User: What is the target, and where does the binder sit?

Model: It is the Aphanomyces protein Aste57867_14469, or possibly one domain of it. The site is largely hydrophobic and helical, with a short strand and arginine-bearing loops alongside. A two-helix minibinder lies across it.

User: The target sequence is: MVPPTTVICAGSAMEALLGGPDLVAYAQDAANAAKTKRMPLSHAMPGLFLAGAAPAKRLDLLQAHAISAVVNVGGGACPFPQAVEYLKIGVLDTGSTSMLPHFHATSDFIHRHVMEGRNVLVHCRGGFSRSPAVVAAYLVKYRRVSVDDALLVCRLGHPRSNPRANFLDDLHVFASSLE

The starting binder is: MSEEKEEEVVKFYKKYYPYMINTAFEIAEEEGGKELSPEEKLEIVEEVREEYKKGAKILLKILE

Predicted structure:
């Protein structure tokens, strides 16, 4: 059977890929191959990465991904100030802290660098809660998607993304304030 | 132009799809305390596929 590659009416190549049995077979084969590999650095979207602290301490990894701007959310030292531009935010990953006061500053920093064609890393200590929340806030503010859609995008590029409930509340308040 | 953005999104998710699947298996094994059967793996692949379909549309909107 010839794939419907010539049907380019709306969302063409994407819709053919998403609707085809080839994706399922590809996914099964790719998952088997991926057992022996480690993805070095997660993407939320092209040019925007998220991680925990360990990858952020490896200059070789930052350089391999052409990262020149870093948002450090409660993740300790900023070790490479001569190589990358840092924004450091001191937020603990607890149920009693709020990220809401920081979402404008972090989103604006990410947006400026992305618009300049720079690659940006957002990291916290674990890479599961604070960094996905910051990335989600950026997507809500500057890419005009819902909180749920922003988090889905984070999970697709970084499957362990799971912001704490209080940070999810912060994201919804932030989104409402933007209208 | 629009088709160029679609190709970019497809390329992006093809790169990540294997790692997303493998991580989903790891999470399920961690939660279940046992290795997954082939049938359980297939169910996870189908679930990830449906999320991939949603996310690709969102990412295309994001990149517009």
């Amino acid at each position: 059977m010839v794939p419907p590659t010539t049907v380019i009416c709306a969302g063409s190549a994407m819709e053919a890929l998403l609707g085809g049995p080839d994706l399922v077979a590809y996914a099964q084969d790719a998952a088997n191959a991926a057992k022996t590999k480690r993805m070095p650095l997660s993407h939320a979207m092209p040019g925007l990465f998220l991680a925990g602290a360990a990858p952020a301490k490896r200059l070789d990894l930052l350089q391999a991904h052409a990262i020149s701007a870093v948002v450090n959310v409660g993740g300790g030292a900023c070790p490479f100030p001569q190589a990358v531009e840092y924004l450091k935010i001191g937020v603990l990953d607890t149920g009693s802290t709020s990220m809401l006061p920081h979402f404008h500053a972090t989103s604006d920093f990410i947006h400026r660098h992305v618009m300049e064609g720079r690659n940006v890393l957002v990291h916290c200590r674990g890479g599961f809660s604070r960094s996905p929340a910051v990335v989600a806030a950026y997507l809500v503010k500057y890419r005009r998607v819902s909180v749920d859609d922003a988090l889905l995008v984070c999970r697709l590029g970084h499957p362990r993304s799971n912001p704490r409930a209080n940070f999810l509340d912060d994201l919804h308040v932030f989104a409402s304030s933007l209208e | 132009m629009s088709e160029e953005k679609e190709e970019e999104v497809v390329k992006f998710y093809k790169k990540y799809y294997p790692y997303m699947i493998n991580t989903a298996f790891e999470i399920a094994e961690e939660e279940g305390g046992k290795e997954l059967s082939p049938e359980e793996k297939l169910e996870i692949v189908e679930e990830v596929r449906e999320e991939y379909k949603k996310g690709a549309k969102i990412l295309l909107k994001i990149l517009e």

How are substitutions judged?

Model: Each step is compared with the best design so far. Structures and outcomes are all computed, with nothing measured in a lab.

User: Does binding survive T to D at position 23, E to Y at 26 and I to L at 58?

Model: No, it is predicted to weaken greatly, so the starting design stays. Binder T23 originally meets target P159, binder E26 pairs with target R38 and R160, and binder I58 rests against target D149 and V153. The variant has no reliable pose, so the cause is unclear.

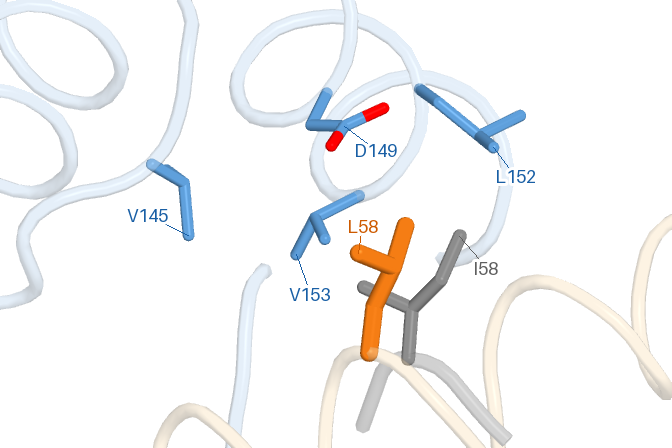
I to L at binder position 58 near target D149 and V153, with the old side chain gray, the new one orange and target residues blue. Each close-up shows one of several predicted models, with close polar atoms joined by dashes; the text follows the consensus of the predictions, so the two can differ.

User: Does binding get worse or better with P to F at position 18 and E to Q at 51?

Model: Most likely neither, by prediction, so neither is kept. The phenylalanine extends proline's contact with target A30 to Y26 and D29, while the glutamine still meets target L152. Extra contact need not bring a gain.

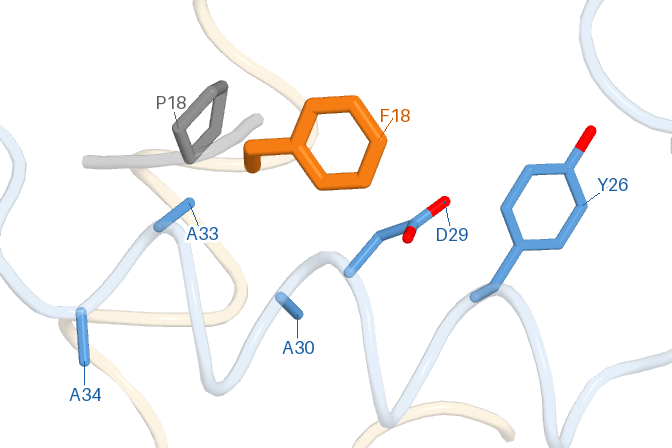
P to F at position 18, near target Y26, D29 and A30.

User: Is a variant with N to A at position 22 and R to K at 49 a stronger binder?

Model: No, it is predicted to be equivalent and is set aside. The alanine keeps target A34 but loses K35. The lysine trades a hydrogen bond to the target's L18 backbone for a salt bridge with its E15, perhaps an even exchange.

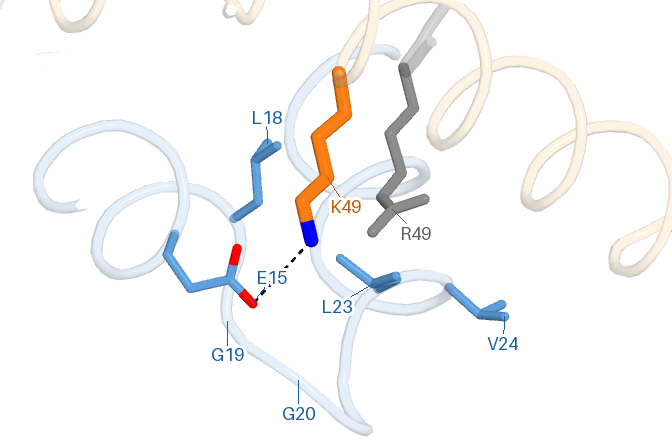
R to K at position 49, near target E15, L18 and L23.

User: Evaluate M to N at position 20 with L to V at 42.

Model: This is predicted to outperform the starting design, and both substitutions carry forward. The asparagine keeps methionine's contacts with target L156 and P159 and adds hydrogen bonds to the backbone of target R155 and L156. Position 42 only grazes target V24 and Q28 either way. The amide's new bonds are the likelier explanation, though neither change is tested alone.

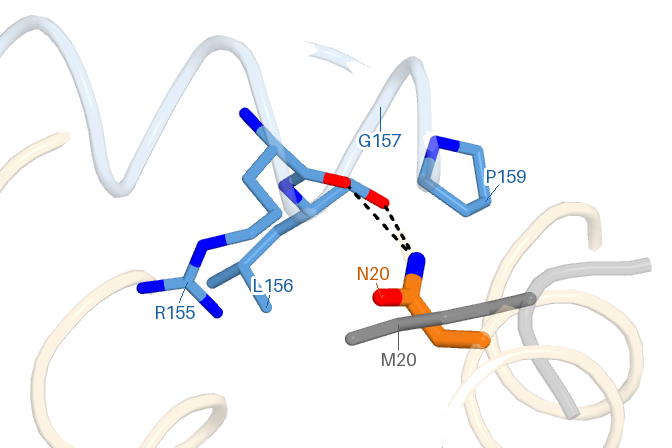
M to N at position 20, near target R155, L156 and P159.

User: Does binding survive S to E at position 2, K to Y at 14 and K to H at 15?

Model: No, the prediction is weaker, and they are dropped. Position 2 has no lasting contact, position 14 still meets target L17, and position 15 loses a faint touch on target P40 and H43. These small differences do not explain the decline.

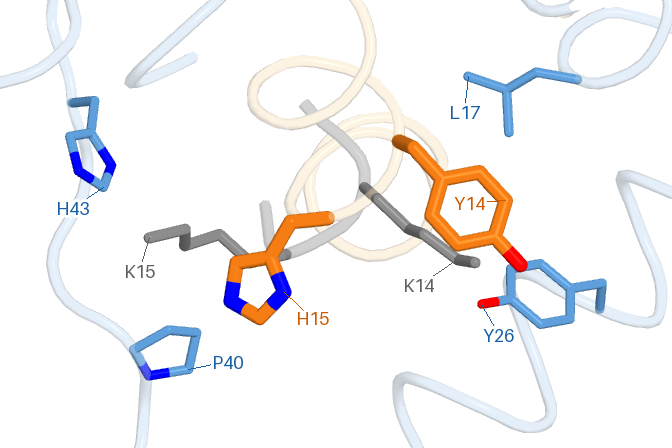
K to Y at position 14 and K to H at 15, near target L17, P40 and H43.

User: Do I to M at position 27 and Y to F at 52 make binding worse or better?

Model: Most likely better, as modelled, making this the best design so far. The flexible methionine settles against target R160, which isoleucine only brushes. The phenylalanine stays against target L18 and L156, though it loses tyrosine's hydrogen bond to the L156 backbone. A purely nonpolar ring may suit those leucines, but the credit cannot be divided.

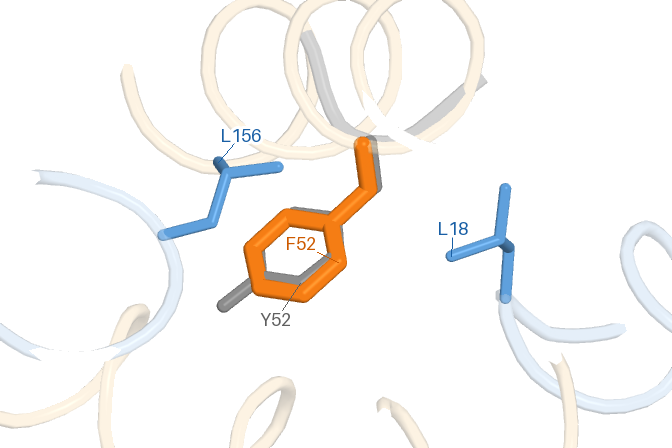
Y to F at position 52, near target L18 and L156.

User: Do E to L at position 6, R to K at 49 and E to I at 51 give a stronger binder?

Model: No, a weaker one is predicted, so they are discarded. Position 6 loses target A10, the lysine adds target L23 to L18, and the isoleucine leaves target L152 for R155, L156 and P159. The binder shifts, and its F12 loses target M45. New hydrophobic contacts may come at the expense of the existing fit.

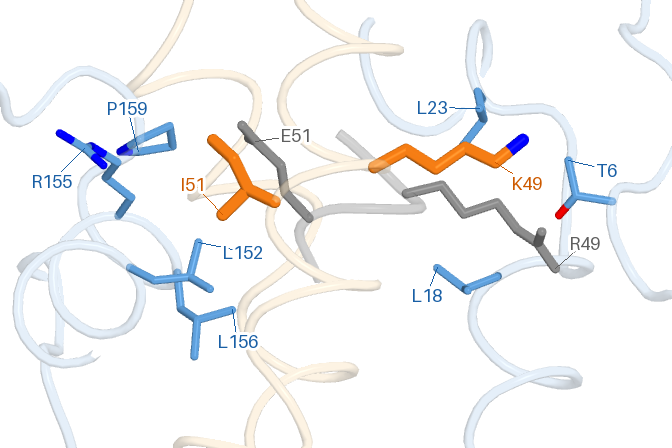
E to I at position 51 and R to K at 49, near target L18, L23, R155 and L156.

User: Evaluate I to V at position 21, N to P at 22 and F to L at 52.

Model: The variant is expected to underperform badly and is not kept. The valine sits closer against target A27, the proline trades target K35 for A34, and the leucine loses target L18. Binder Y16 also loses its hydrogen bond to the target's H43 backbone. Proline may distort the first helix, and leucine may underfill the ring's space.

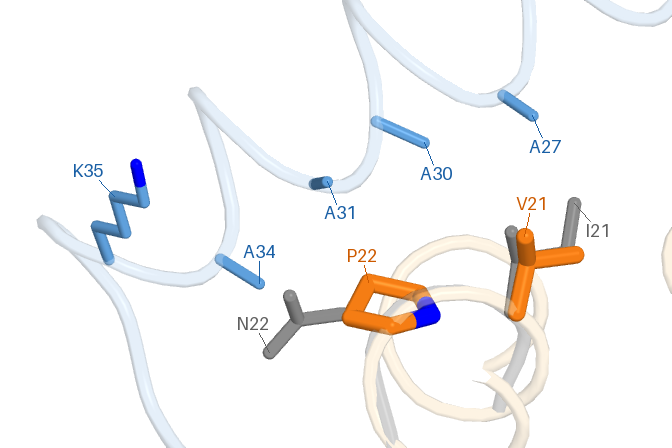
N to P at position 22 and I to V at 21, near target A27, A31 and A34.

User: Does binding survive K to E at position 53 and A to S at 56?

Model: Yes, intact in the prediction, though with no gain to keep. The glutamate leans more on target L18 than lysine does, while the serine leans less on target M14 than alanine does. Both positions seem tolerant.

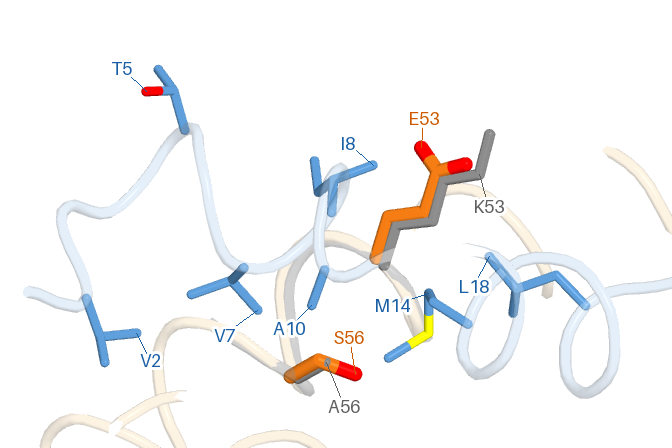
K to E at position 53 and A to S at 56, near target M14 and L18.

User: Is binding worse or better with E to M at position 6, Y to D at 17 and V to I at 42?

Model: Most likely far worse, by prediction, so the best design so far stands. Position 6 moves from target A10 to M14, and position 42 stays on target V24. The aspartate hydrogen-bonds to target Y26 but loses tyrosine's contact with target L18. Replacing a ring with a charge beside that leucine is a plausible cost.

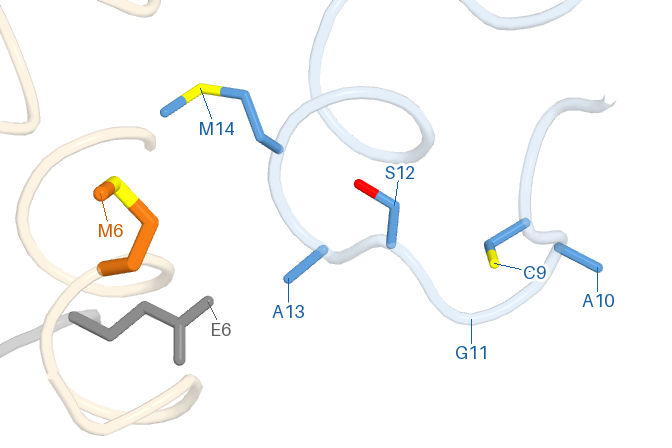
E to M at position 6, near target A10 and M14.

User: Is the binder stronger with N to T at position 22, E to R at 26 and E to S at 30?

Model: No, it is modelled as weaker, and these are dropped. The threonine exchanges target A31 and K35 for A34. Both glutamates' salt bridges to target R160 vanish, and neither replacement holds a contact. That positive arginine probably prefers acidic neighbours.

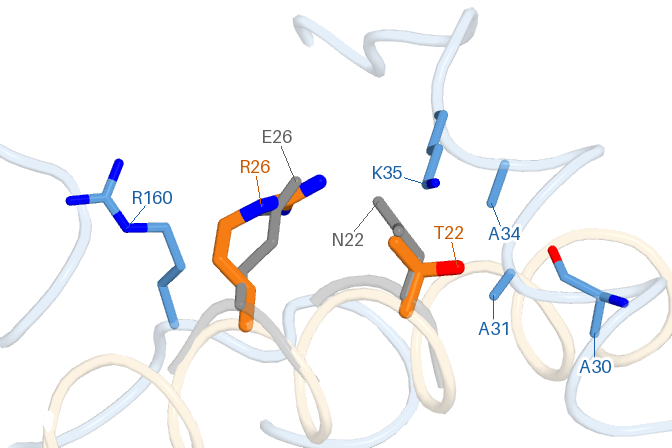
N to T at position 22 and E to R at 26, near target A34, K35 and R160.

User: Evaluate F to H at position 25 with F to W at 52.

Model: It is predicted to fall far behind, so both phenylalanines stay. The histidine loses target A31, and the tryptophan leaves target L18 and L156 for L17. Binder Y16 again loses its backbone bond to target H43. The larger ring may not fit between the leucines.

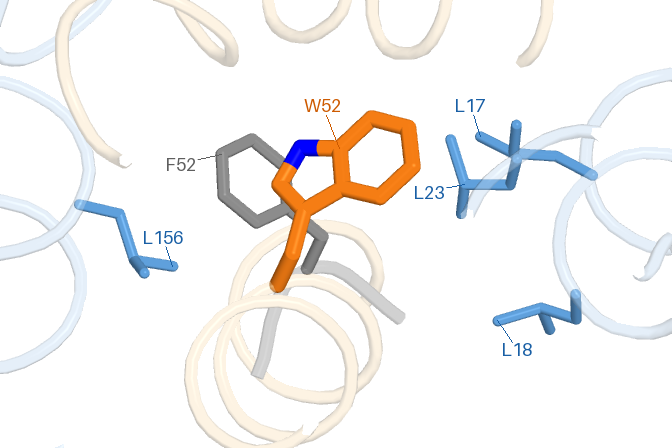
F to W at position 52, near target L17, L18 and L156.

User: Does binding survive P to W at position 18, E to F at 51 and K to M at 54?

Model: No, it is expected to weaken, and none is retained. The tryptophan adds target Y26 to A30, and the phenylalanine adds target R155 and L156 to L152. The methionine keeps target L152 but loses lysine's salt bridge with target D149. That loss, or crowding at position 51, may outweigh the added contact.

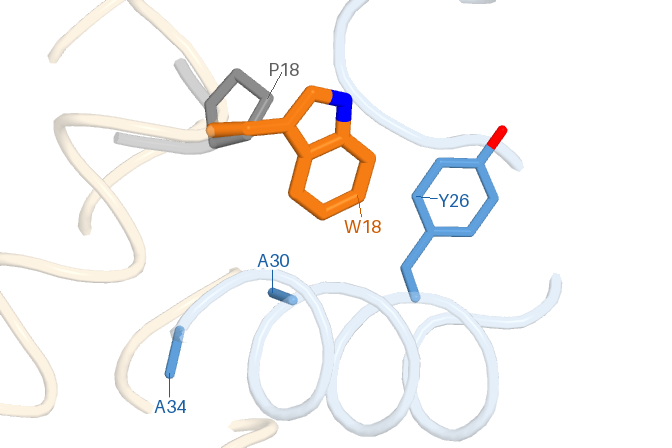
P to W at position 18, near target Y26 and A30.

User: Do M to S at position 1, Y to A at 13 and K to E at 53 make binding worse or better?

Model: Most likely better, as computed, and all three join the best design so far. Position 1 stays free, and position 53 still skims target L18. The alanine keeps target M14 but gives up L156, which binder F12 now reaches. Removing tyrosine's bulk may let the helix settle, though that substitution is not isolated.

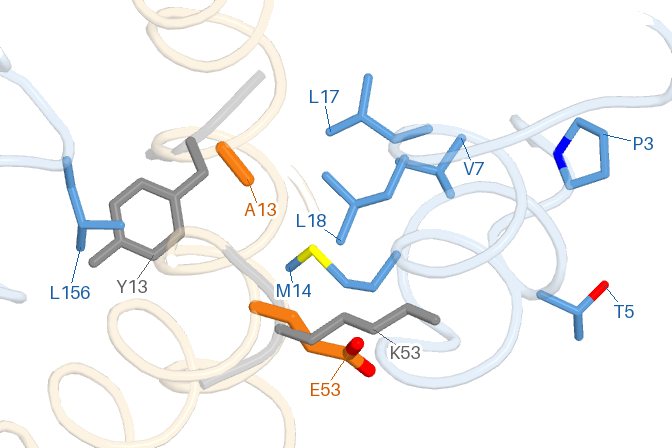
K to E at position 53 and Y to A at 13, near target M14, L18 and L156.

User: Do E to K at position 7, E to K at 47 and A to S at 56 strengthen binding?

Model: No, the prediction is equivalent, so they are left out. Positions 7 and 47 make no lasting contact with either charge, which may explain the indifference. The serine, like alanine, only grazes target M14 and L156, and also brushes C9.

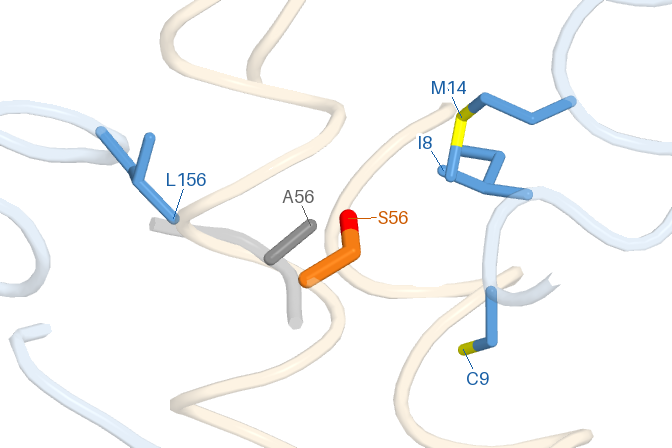
A to S at position 56, near target C9, M14 and L156.

User: Evaluate I to V at position 21 with E to D at 51.

Model: It probably matches the best design so far in predicted binding and is not adopted. The valine keeps target A27, and the aspartate sits closer against target L152. This suggests the earlier steep decline involving this valine comes from its companion substitutions.

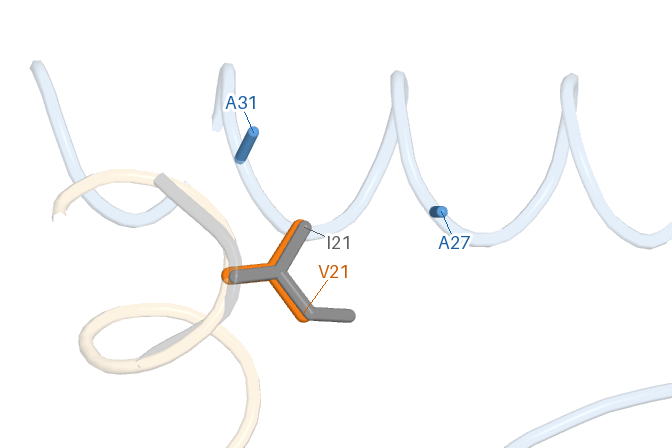
I to V at position 21, near target A27 and A31.

User: Does binding survive K to D at position 11, P to D at 18 and A to S at 56?

Model: Yes, it is predicted to stay intact, without a gain to carry forward. Position 11 remains free, and position 56 still skims target M14 and L156. Position 18 trades contact with target A30 for a hydrogen bond to target Y26, so it seems to accept varied chemistry.

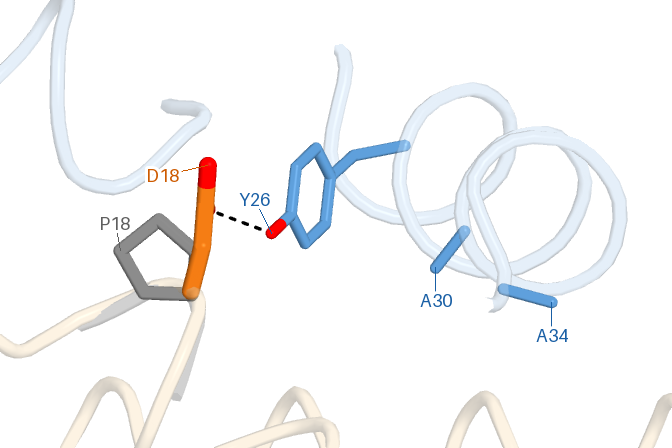
P to D at position 18, near target Y26 and A30.

User: Is binding worse or better with F to K at position 12, Y to F at 16 and F to Y at 52?

Model: Most likely far worse, as modelled, and they are dropped. The lysine loses the ring's contacts with target H43, M45, P46 and L156. Without its hydroxyl, position 16 still touches target H43 but no longer hydrogen-bonds to it. Position 52 loses target L18, and the binder shifts. Earlier designs tolerate tyrosine there, so the first two substitutions are the likelier causes.

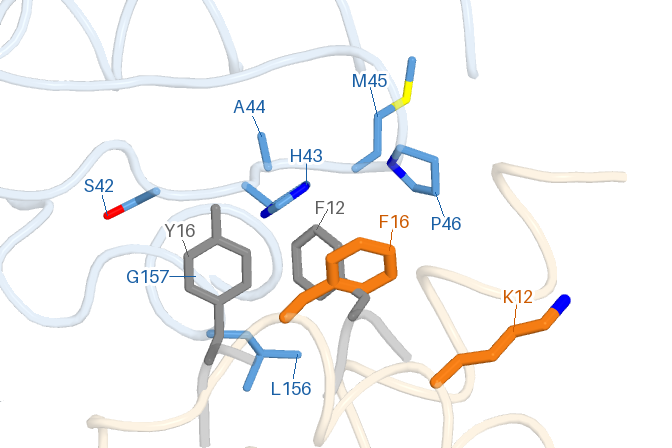
Y to F at position 16 and F to K at 12, near target H43, M45 and P46.

User: Which design is best overall?

Model: The one carrying S1, A13, N20, M27, V42, F52 and E53. It is predicted to bind far better than the start, with a confidently modelled interface.

Its sequence is: SSEEKEEEVVKFAKKYYPYNINTAFEMAEEEGGKELSPEEKVEIVEEVREEFEKGAKILLKILE

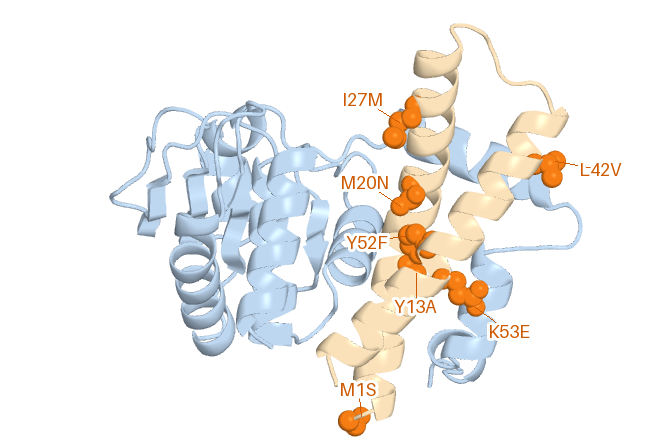
The final complex, with the target pale blue, the binder pale orange and side chains that differ from the start as orange spheres.

User: What does this target want from a binder?

Model: The predictions favor the following, with the caveat that substitutions always come in groups. On the first helix, they favor aromatic F12 against target M45 and P46, Y16 hydrogen-bonding to target H43, and Y17 against target L18 and Y26. A small residue suits position 13, and an amide at 20 reaches the backbone of target R155 and L156. Glutamates at 26 and 30 pair with target R160, with M27 alongside.

On the second helix, they favor phenylalanine at 52 between target L18 and L156. Hydrophobic I58, L59, I62 and L63 line the patch around target M45, P46 and V153, though they are little tested.

The predictions argue against proline at 22, charges replacing the rings at 12 or 17, leucine or tryptophan at 52, large hydrophobic residues at 51, and removing the acids that face target R160.